# Side-chain swaps in a nanobody against lumazine synthase

The target is 6,7-dimethyl-8-ribityllumazine synthase from Gammaproteobacteria.

Target sequence: MNRVQKFSVGIIRTSWYEEKIEIIVNEITKHQNLKCEIIQVPGSLELAQAGKRLLQSKKSPLDALIFCGIVVRGQTSHYELVTTETFRSIGSLALEYPEVRMINNVFCVENKRQLENRIQKNTSNNVEALISSLVNS

Starting nanobody, numbered sequentially along its chain: QVQLQESGGGLVQAGGSLRLSCAVSGIIPNDYDGYWYRQAPGKQRELVAIIFDSGNTIYADSAKGRFTISRDNTKNTVYLQMDNLKPEDTAVYYCNALLEPDKYWGQGTQVTVSS

Co-folded model of the target and the binder:
Amino acid sequence: MNRVQKFSVGIIRTSWYEEKIEIIVNEITKHQNLKCEIIQVPGSLELAQAGKRLLQSKKSPLDALIFCGIVVRGQTSHYELVTTETFRSIGSLALEYPEVRMINNVFCVENKRQLENRIQKNTSNNVEALISSLVNS
Amino acid sequence: QVQLQESGGGLVQAGGSLRLSCAVSGIIPNDYDGYWYRQAPGKQRELVAIIFDSGNTIYADSAKGRFTISRDNTKNTVYLQMDNLKPEDTAVYYCNALLEPDKYWGQGTQVTVSS
């Protein structure tokens, strides 16, 4: 009765900008009602594929997937192609597994300064919304 | 050659204050983000605070309202003012400077908070 309900969450994170990605991940994992499994991939194009592999490998269902990444214009050749395909593939996966909550927490920014105001705040808002959604379903 | 030197650690009573300093050389002021981490015995290193090259800051929940990160670009130094210290703040505190993609670490300074 007095135990915190735990939801099973997969965190699929990219590898670039490690210190900033760690802020993002810690904002999620600090919640005691989430049991998190973390999968690291090289870049944002690998996020959806890794998410699908995790969903297919689990004997027990995941309640949610959270995709975390940072893509900065000028630091990635083909920025538009990378960001468009990243969002398309995550969206396609979400439609394939409608019973799993999927949160796109990939930050696509013009410069690194835009990250400073977003990564903690936007991640916190997304996680709180996810938890509320899971509790009320 | 980049060097970071922490100072200001020591023994303090619970409720007390300390100010840590991280003197940075070999990097131009305002070219790097400054970080403070801490590591208690037997625990993983955890983020305490960040000051970006813009002057914007982020704090871990454990530090909010008690700790203040700041920088003095004329001295090329990053500070951590720690107020209302608790025994659970006891750790080695590490300064980190991030000039992407490179990161540089200090050797750490011990902070011990006695009850």

Every structure and binding effect here is a computed estimate, not a measurement.

## Ser54 to Ala

The starting nanobody is our first baseline. Its Ser54, in the CDR2 loop, rests against target Arg113 and hydrogen-bonds to target Glu116. With Ser54 to Ala, the predicted grip on the target loosens greatly.

The mutant has no reliable bound position, so its contacts cannot be read. Alanine is serine without the hydroxyl, which makes the lost hydrogen bond a likely cause.

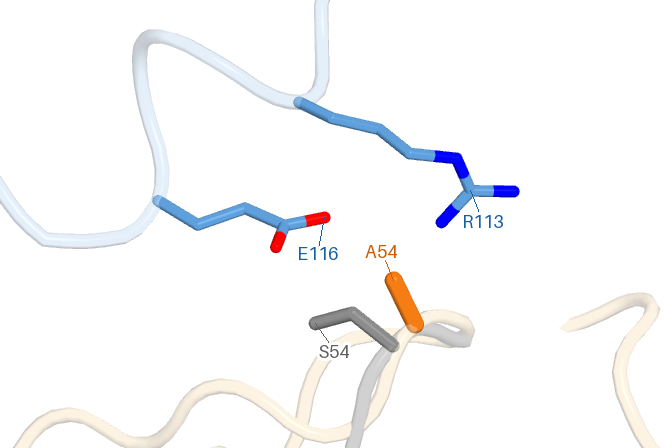
Ser54 to Ala, with the old side chain in gray, the new one in orange, and target Arg113 and Glu116 in blue. These views use one predicted model apiece and draw its polar contacts as dashes; some don't hold up in repeat predictions, and the text doesn't count them.

## Phe52 to Trp and Tyr59 to Asn

Both swaps are in CDR2, where Phe52 lies against target Glu116 and the backbone of Tyr59 hydrogen-bonds to target Gln120. Relative to the baseline, modelled affinity is sharply lowered.

No trustworthy complex emerges. Tryptophan may be too bulky at position 52, but the paired swaps cannot be judged separately.

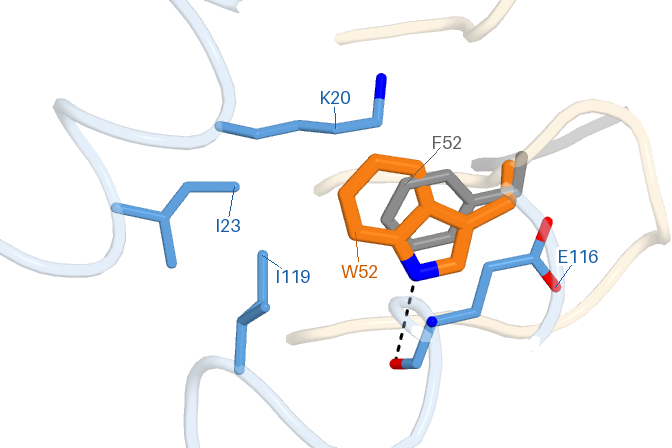
Phe52 to Trp, with target Lys20, Ile23, Glu116 and Ile119.

## Tyr35 to Arg

Tyr35, in CDR1, leans on target Glu19. Following Tyr35 to Arg, the nanobody is expected to bind less tightly.

Its placement becomes uncertain. A positive charge near glutamate looks attractive, but flexible arginine probably cannot replace the broad packing surface of tyrosine's ring.

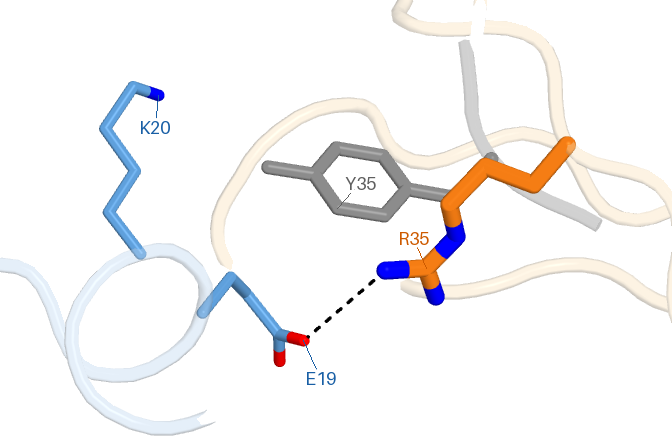
Tyr35 to Arg, beside target Glu19 and Lys20.

## Phe52 to Tyr

This swap adds just a hydroxyl to the CDR2 ring that contacts target Glu116. Against the baseline, Phe52 to Tyr lowers predicted affinity by a wide margin.

There is no dependable structure to inspect. One plausible reading is that the ring's tip has little room, or no partner for a buried polar group.

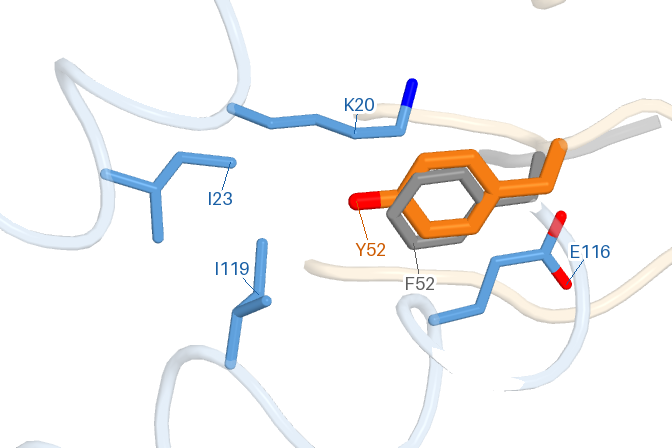
Phe52 to Tyr, among target Lys20, Ile23, Glu116 and Ile119.

## Tyr35 to His

Tyr35 to His puts a smaller, more polar ring at the CDR1 contact with target Glu19. The computed verdict is a probable impairment.

How this mutant docks is unresolved. Together with the arginine result, it suggests that position 35 needs a generous nonpolar face, which histidine lacks despite being aromatic.

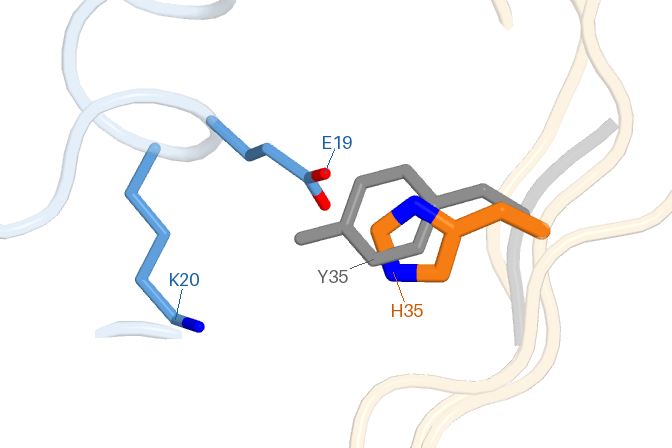
Tyr35 to His, near target Glu19 and Lys20.

## Ser54 to Arg and Asn56 to Ser

In CDR2, Ser54 and Asn56 both hydrogen-bond to target Glu116, and Ser54 also touches target Arg113. Following these swaps, predicted binding is much reduced.

The nanobody finds no convincing seat. Arginine could crowd or repel target Arg113, and the shorter serine might not reach Glu116, so either swap could contribute.

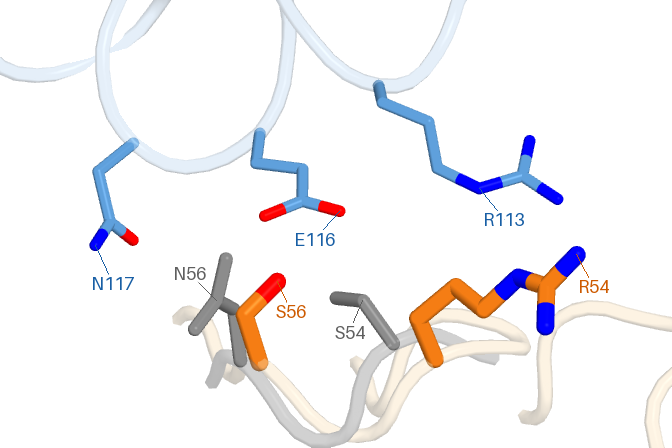
Ser54 to Arg and Asn56 to Ser, with target Arg113, Glu116 and Asn117.

## Phe52 to Tyr and Ser54 to Thr

These conservative CDR2 swaps add a hydroxyl to Phe52 and a methyl to Ser54, both of which contact target Glu116. The mutant's modelled grip loosens severely.

Its contacts are too uncertain to describe. Phe52 to Tyr is already very costly alone, so we learn little about whether threonine can stand in for serine.

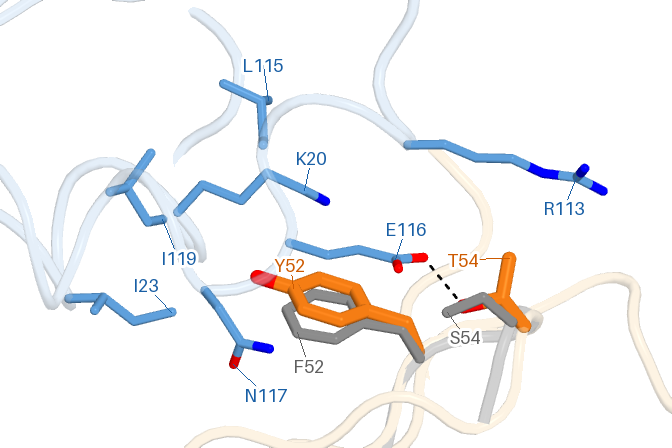
Phe52 to Tyr and Ser54 to Thr, with target residues including Arg113, Glu116 and Ile119.

## Tyr59 to Ile

Consider Tyr59 to Ile, at the CDR2 position whose backbone bonds to target Gln120. Relative to the baseline, predicted affinity is lowered.

No clear binding mode appears, and the contacts do not explain the loss, since isoleucine has the same backbone. Perhaps tyrosine supports the nanobody's own local shape.

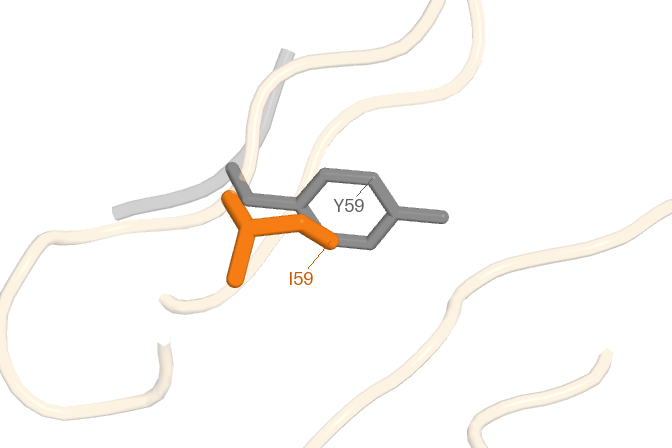
Tyr59 to Ile, with no target residue close enough to be drawn.

## Phe52 to Tyr and Leu98 to Asp

Phe52 in CDR2 meets target Glu116, while Leu98 in CDR3 rests on target Glu19. With both swapped, the nanobody is expected to bind far less tightly.

The bound arrangement is doubtful. Aspartate could be repelled by target Glu19, although the tyrosine swap may account for the loss by itself.

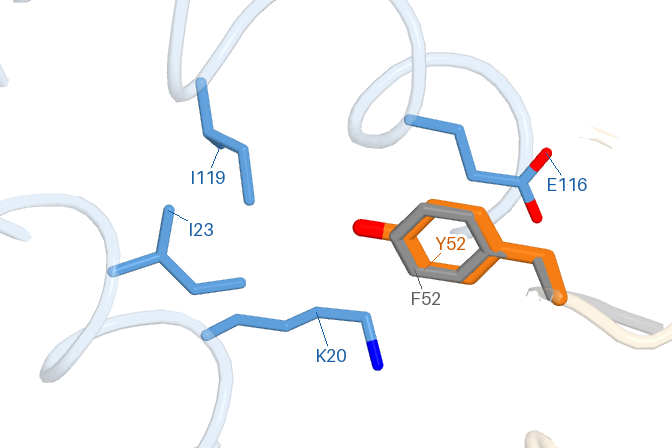
Phe52 to Tyr, with the mutant laid onto the earlier design's pose beside target Lys20, Ile23, Glu116 and Ile119.

## Asn56 to Lys and Tyr59 to Phe

In CDR2, Asn56 hydrogen-bonds to target Glu116, and Tyr59 reaches target Gln120 through its backbone. Swapping them drops computed affinity far below the baseline.

The complex is too uncertain to show whether lysine pairs with Glu116. Its long chain may overshoot a spot that suits asparagine, but the missing tyrosine hydroxyl could matter too.

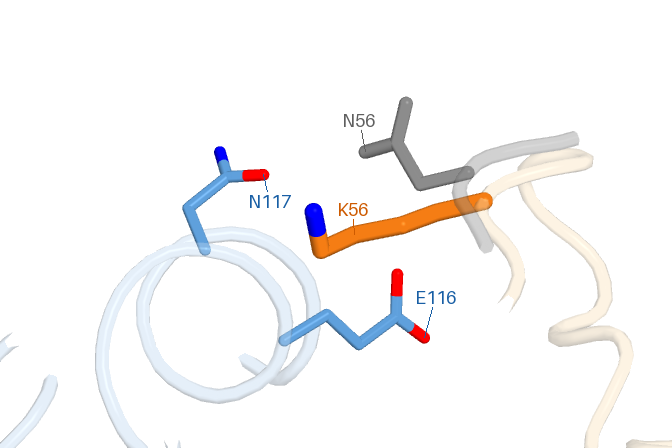
Asn56 to Lys, next to target Glu116 and Asn117.

## Ser54 to Gln

Ser54 to Gln offers a longer hydrogen-bonding side chain where CDR2 meets target Arg113 and Glu116. The prediction is a probable impairment, and a large one.

Again the nanobody cannot be placed reliably. Since alanine also fares badly, position 54 seems to need both small size and a hydrogen-bond donor.

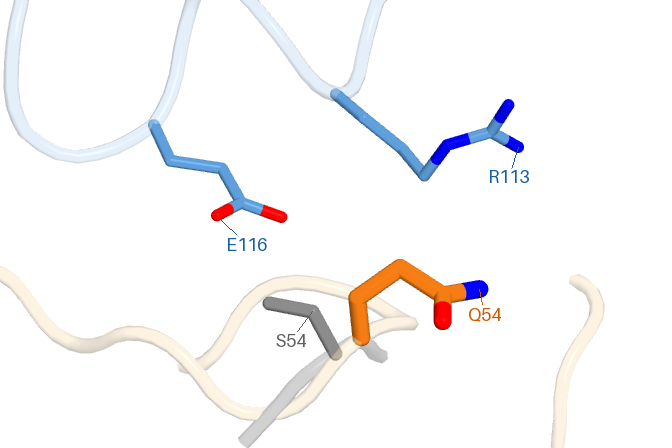
Ser54 to Gln, beside target Arg113 and Glu116.

## Asp33 to Glu and Tyr35 to Trp

In CDR1, Asp33 forms a salt bridge with target Lys20 but sits near the like charge of target Glu116. Tyr35 contacts target Glu19. Following both swaps, predicted binding is greatly enhanced, and this mutant replaces the starting design as the baseline.

Glu33 keeps the salt bridge without the close approach to Glu116. Trp35 spreads across target Glu19, Lys20 and Ile23. Less repulsion and broader packing are both plausible gains, though neither swap is tested alone.

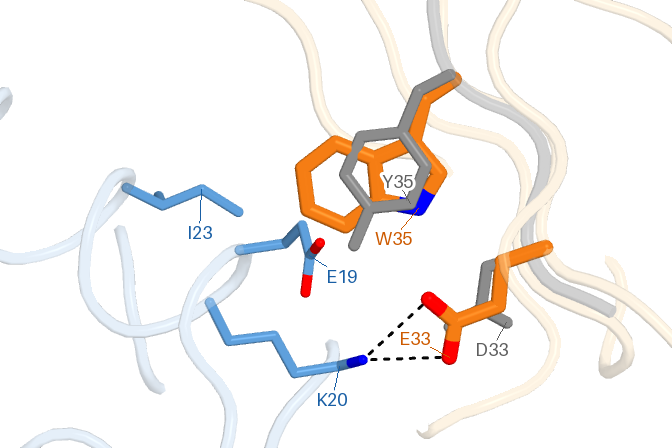
Asp33 to Glu and Tyr35 to Trp, with target Glu19, Lys20 and Ile23.

## Ile50 to Val

Ile50, in CDR2, presses against target Ile23, and valine shortens it by one carbon. The predicted grip of the Ile50 to Val mutant tightens greatly, so Val50 joins Glu33 and Trp35 in the baseline.

Val50 only grazes Ile23, so its own contact does not explain the gain. The smaller residue may leave room for neighbors such as Trp35 to settle against the target helix.

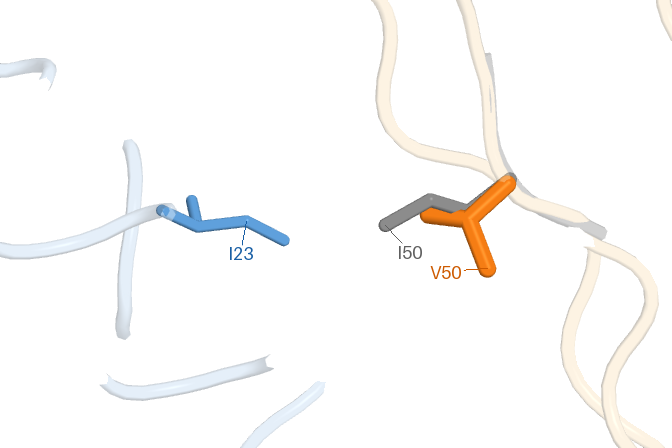
Ile50 to Val, beside target Ile23.

## Leu98 to Ala

Consider Leu98 to Ala, which trims the CDR3 side chain lying against target Glu19. Relative to the updated baseline, modelled affinity is much lower, and leucine stays.

Ala98 makes no consistent contact with the target. Leucine's reach probably matters, since even a charged residue like glutamate has a hydrocarbon stem to pack against.

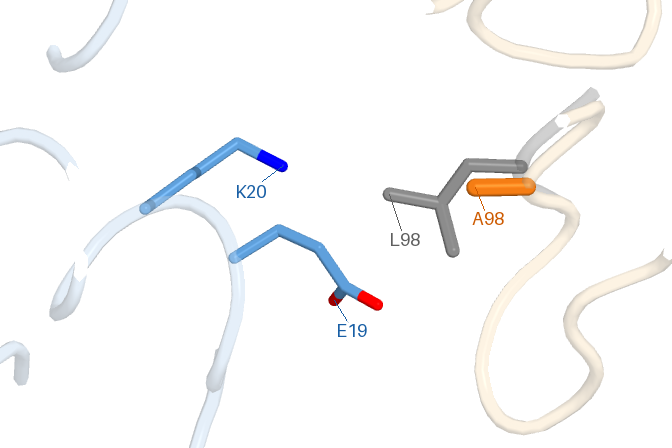
Leu98 to Ala, with target Glu19 and Lys20.

## Phe52 to Tyr and Ile58 to Asn

In the baseline's CDR2, Phe52 touches target Glu116, and Ile58 nestles against target Ile23 and Ile119. Following these swaps, the nanobody is predicted to bind far less tightly, and neither is kept.

Tyr52 still lies against Glu116. Asn58 gives up the isoleucine contacts for a hydrogen bond to target Gln120. Nanobody Tyr59 loses its backbone bond to Gln120, and nanobody Glu100 loses its salt bridge with target Lys112. The new bond probably cannot repay these losses, though the tyrosine swap may share the blame.

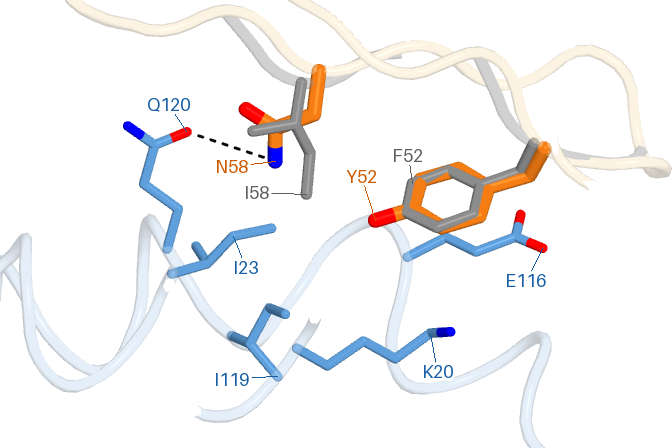
Phe52 to Tyr and Ile58 to Asn, with target Lys20, Ile23, Glu116, Ile119 and Gln120.

## The resulting design

The best design by prediction carries Asp33 to Glu, Tyr35 to Trp and Ile50 to Val. Its interface is modelled with confidence, and it is expected to bind far better than the starting nanobody.

Final sequence: QVQLQESGGGLVQAGGSLRLSCAVSGIIPNDYEGWWYRQAPGKQRELVAVIFDSGNTIYADSAKGRFTISRDNTKNTVYLQMDNLKPEDTAVYYCNALLEPDKYWGQGTQVTVSS

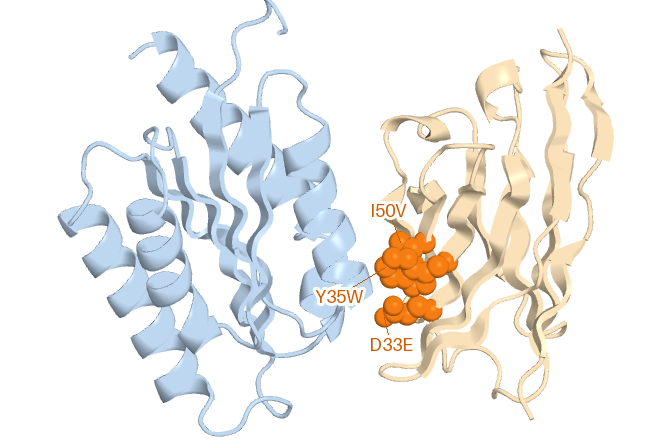
The whole final complex, with the target in pale blue, the nanobody in pale orange, and side chains that differ from the start as orange spheres.

## What this target wants from a binder

Along the target helix bearing Glu19, Lys20 and Ile23, the predictions favor well-fitted nonpolar side chains: tryptophan at binder position 35, leucine at 98 and, in that setting, compact valine at 50. Binder Leu47 and Ile58 also cover target Ile23, with Ile58 extending to Ile119.

Complementary charges surround this packing in the favored model. Binder Glu33 pairs with target Lys20, binder Glu100 with Lys20 and Lys112, binder Lys103 with Glu19, and binder Asp61 with Lys30. Of these binder positions, only 33 is varied here.

Around target Glu116, the predictions favor leaving the binder's Phe52, Ser54 and, less certainly, Asn56 in place: a plain aromatic ring beside short hydrogen-bond donors. They also prefer tyrosine to isoleucine at 59. They argue against adding a hydroxyl at 52, removing the hydroxyl or lengthening the chain at 54, putting arginine or histidine at 35, shortening 98, and possibly making 58 polar.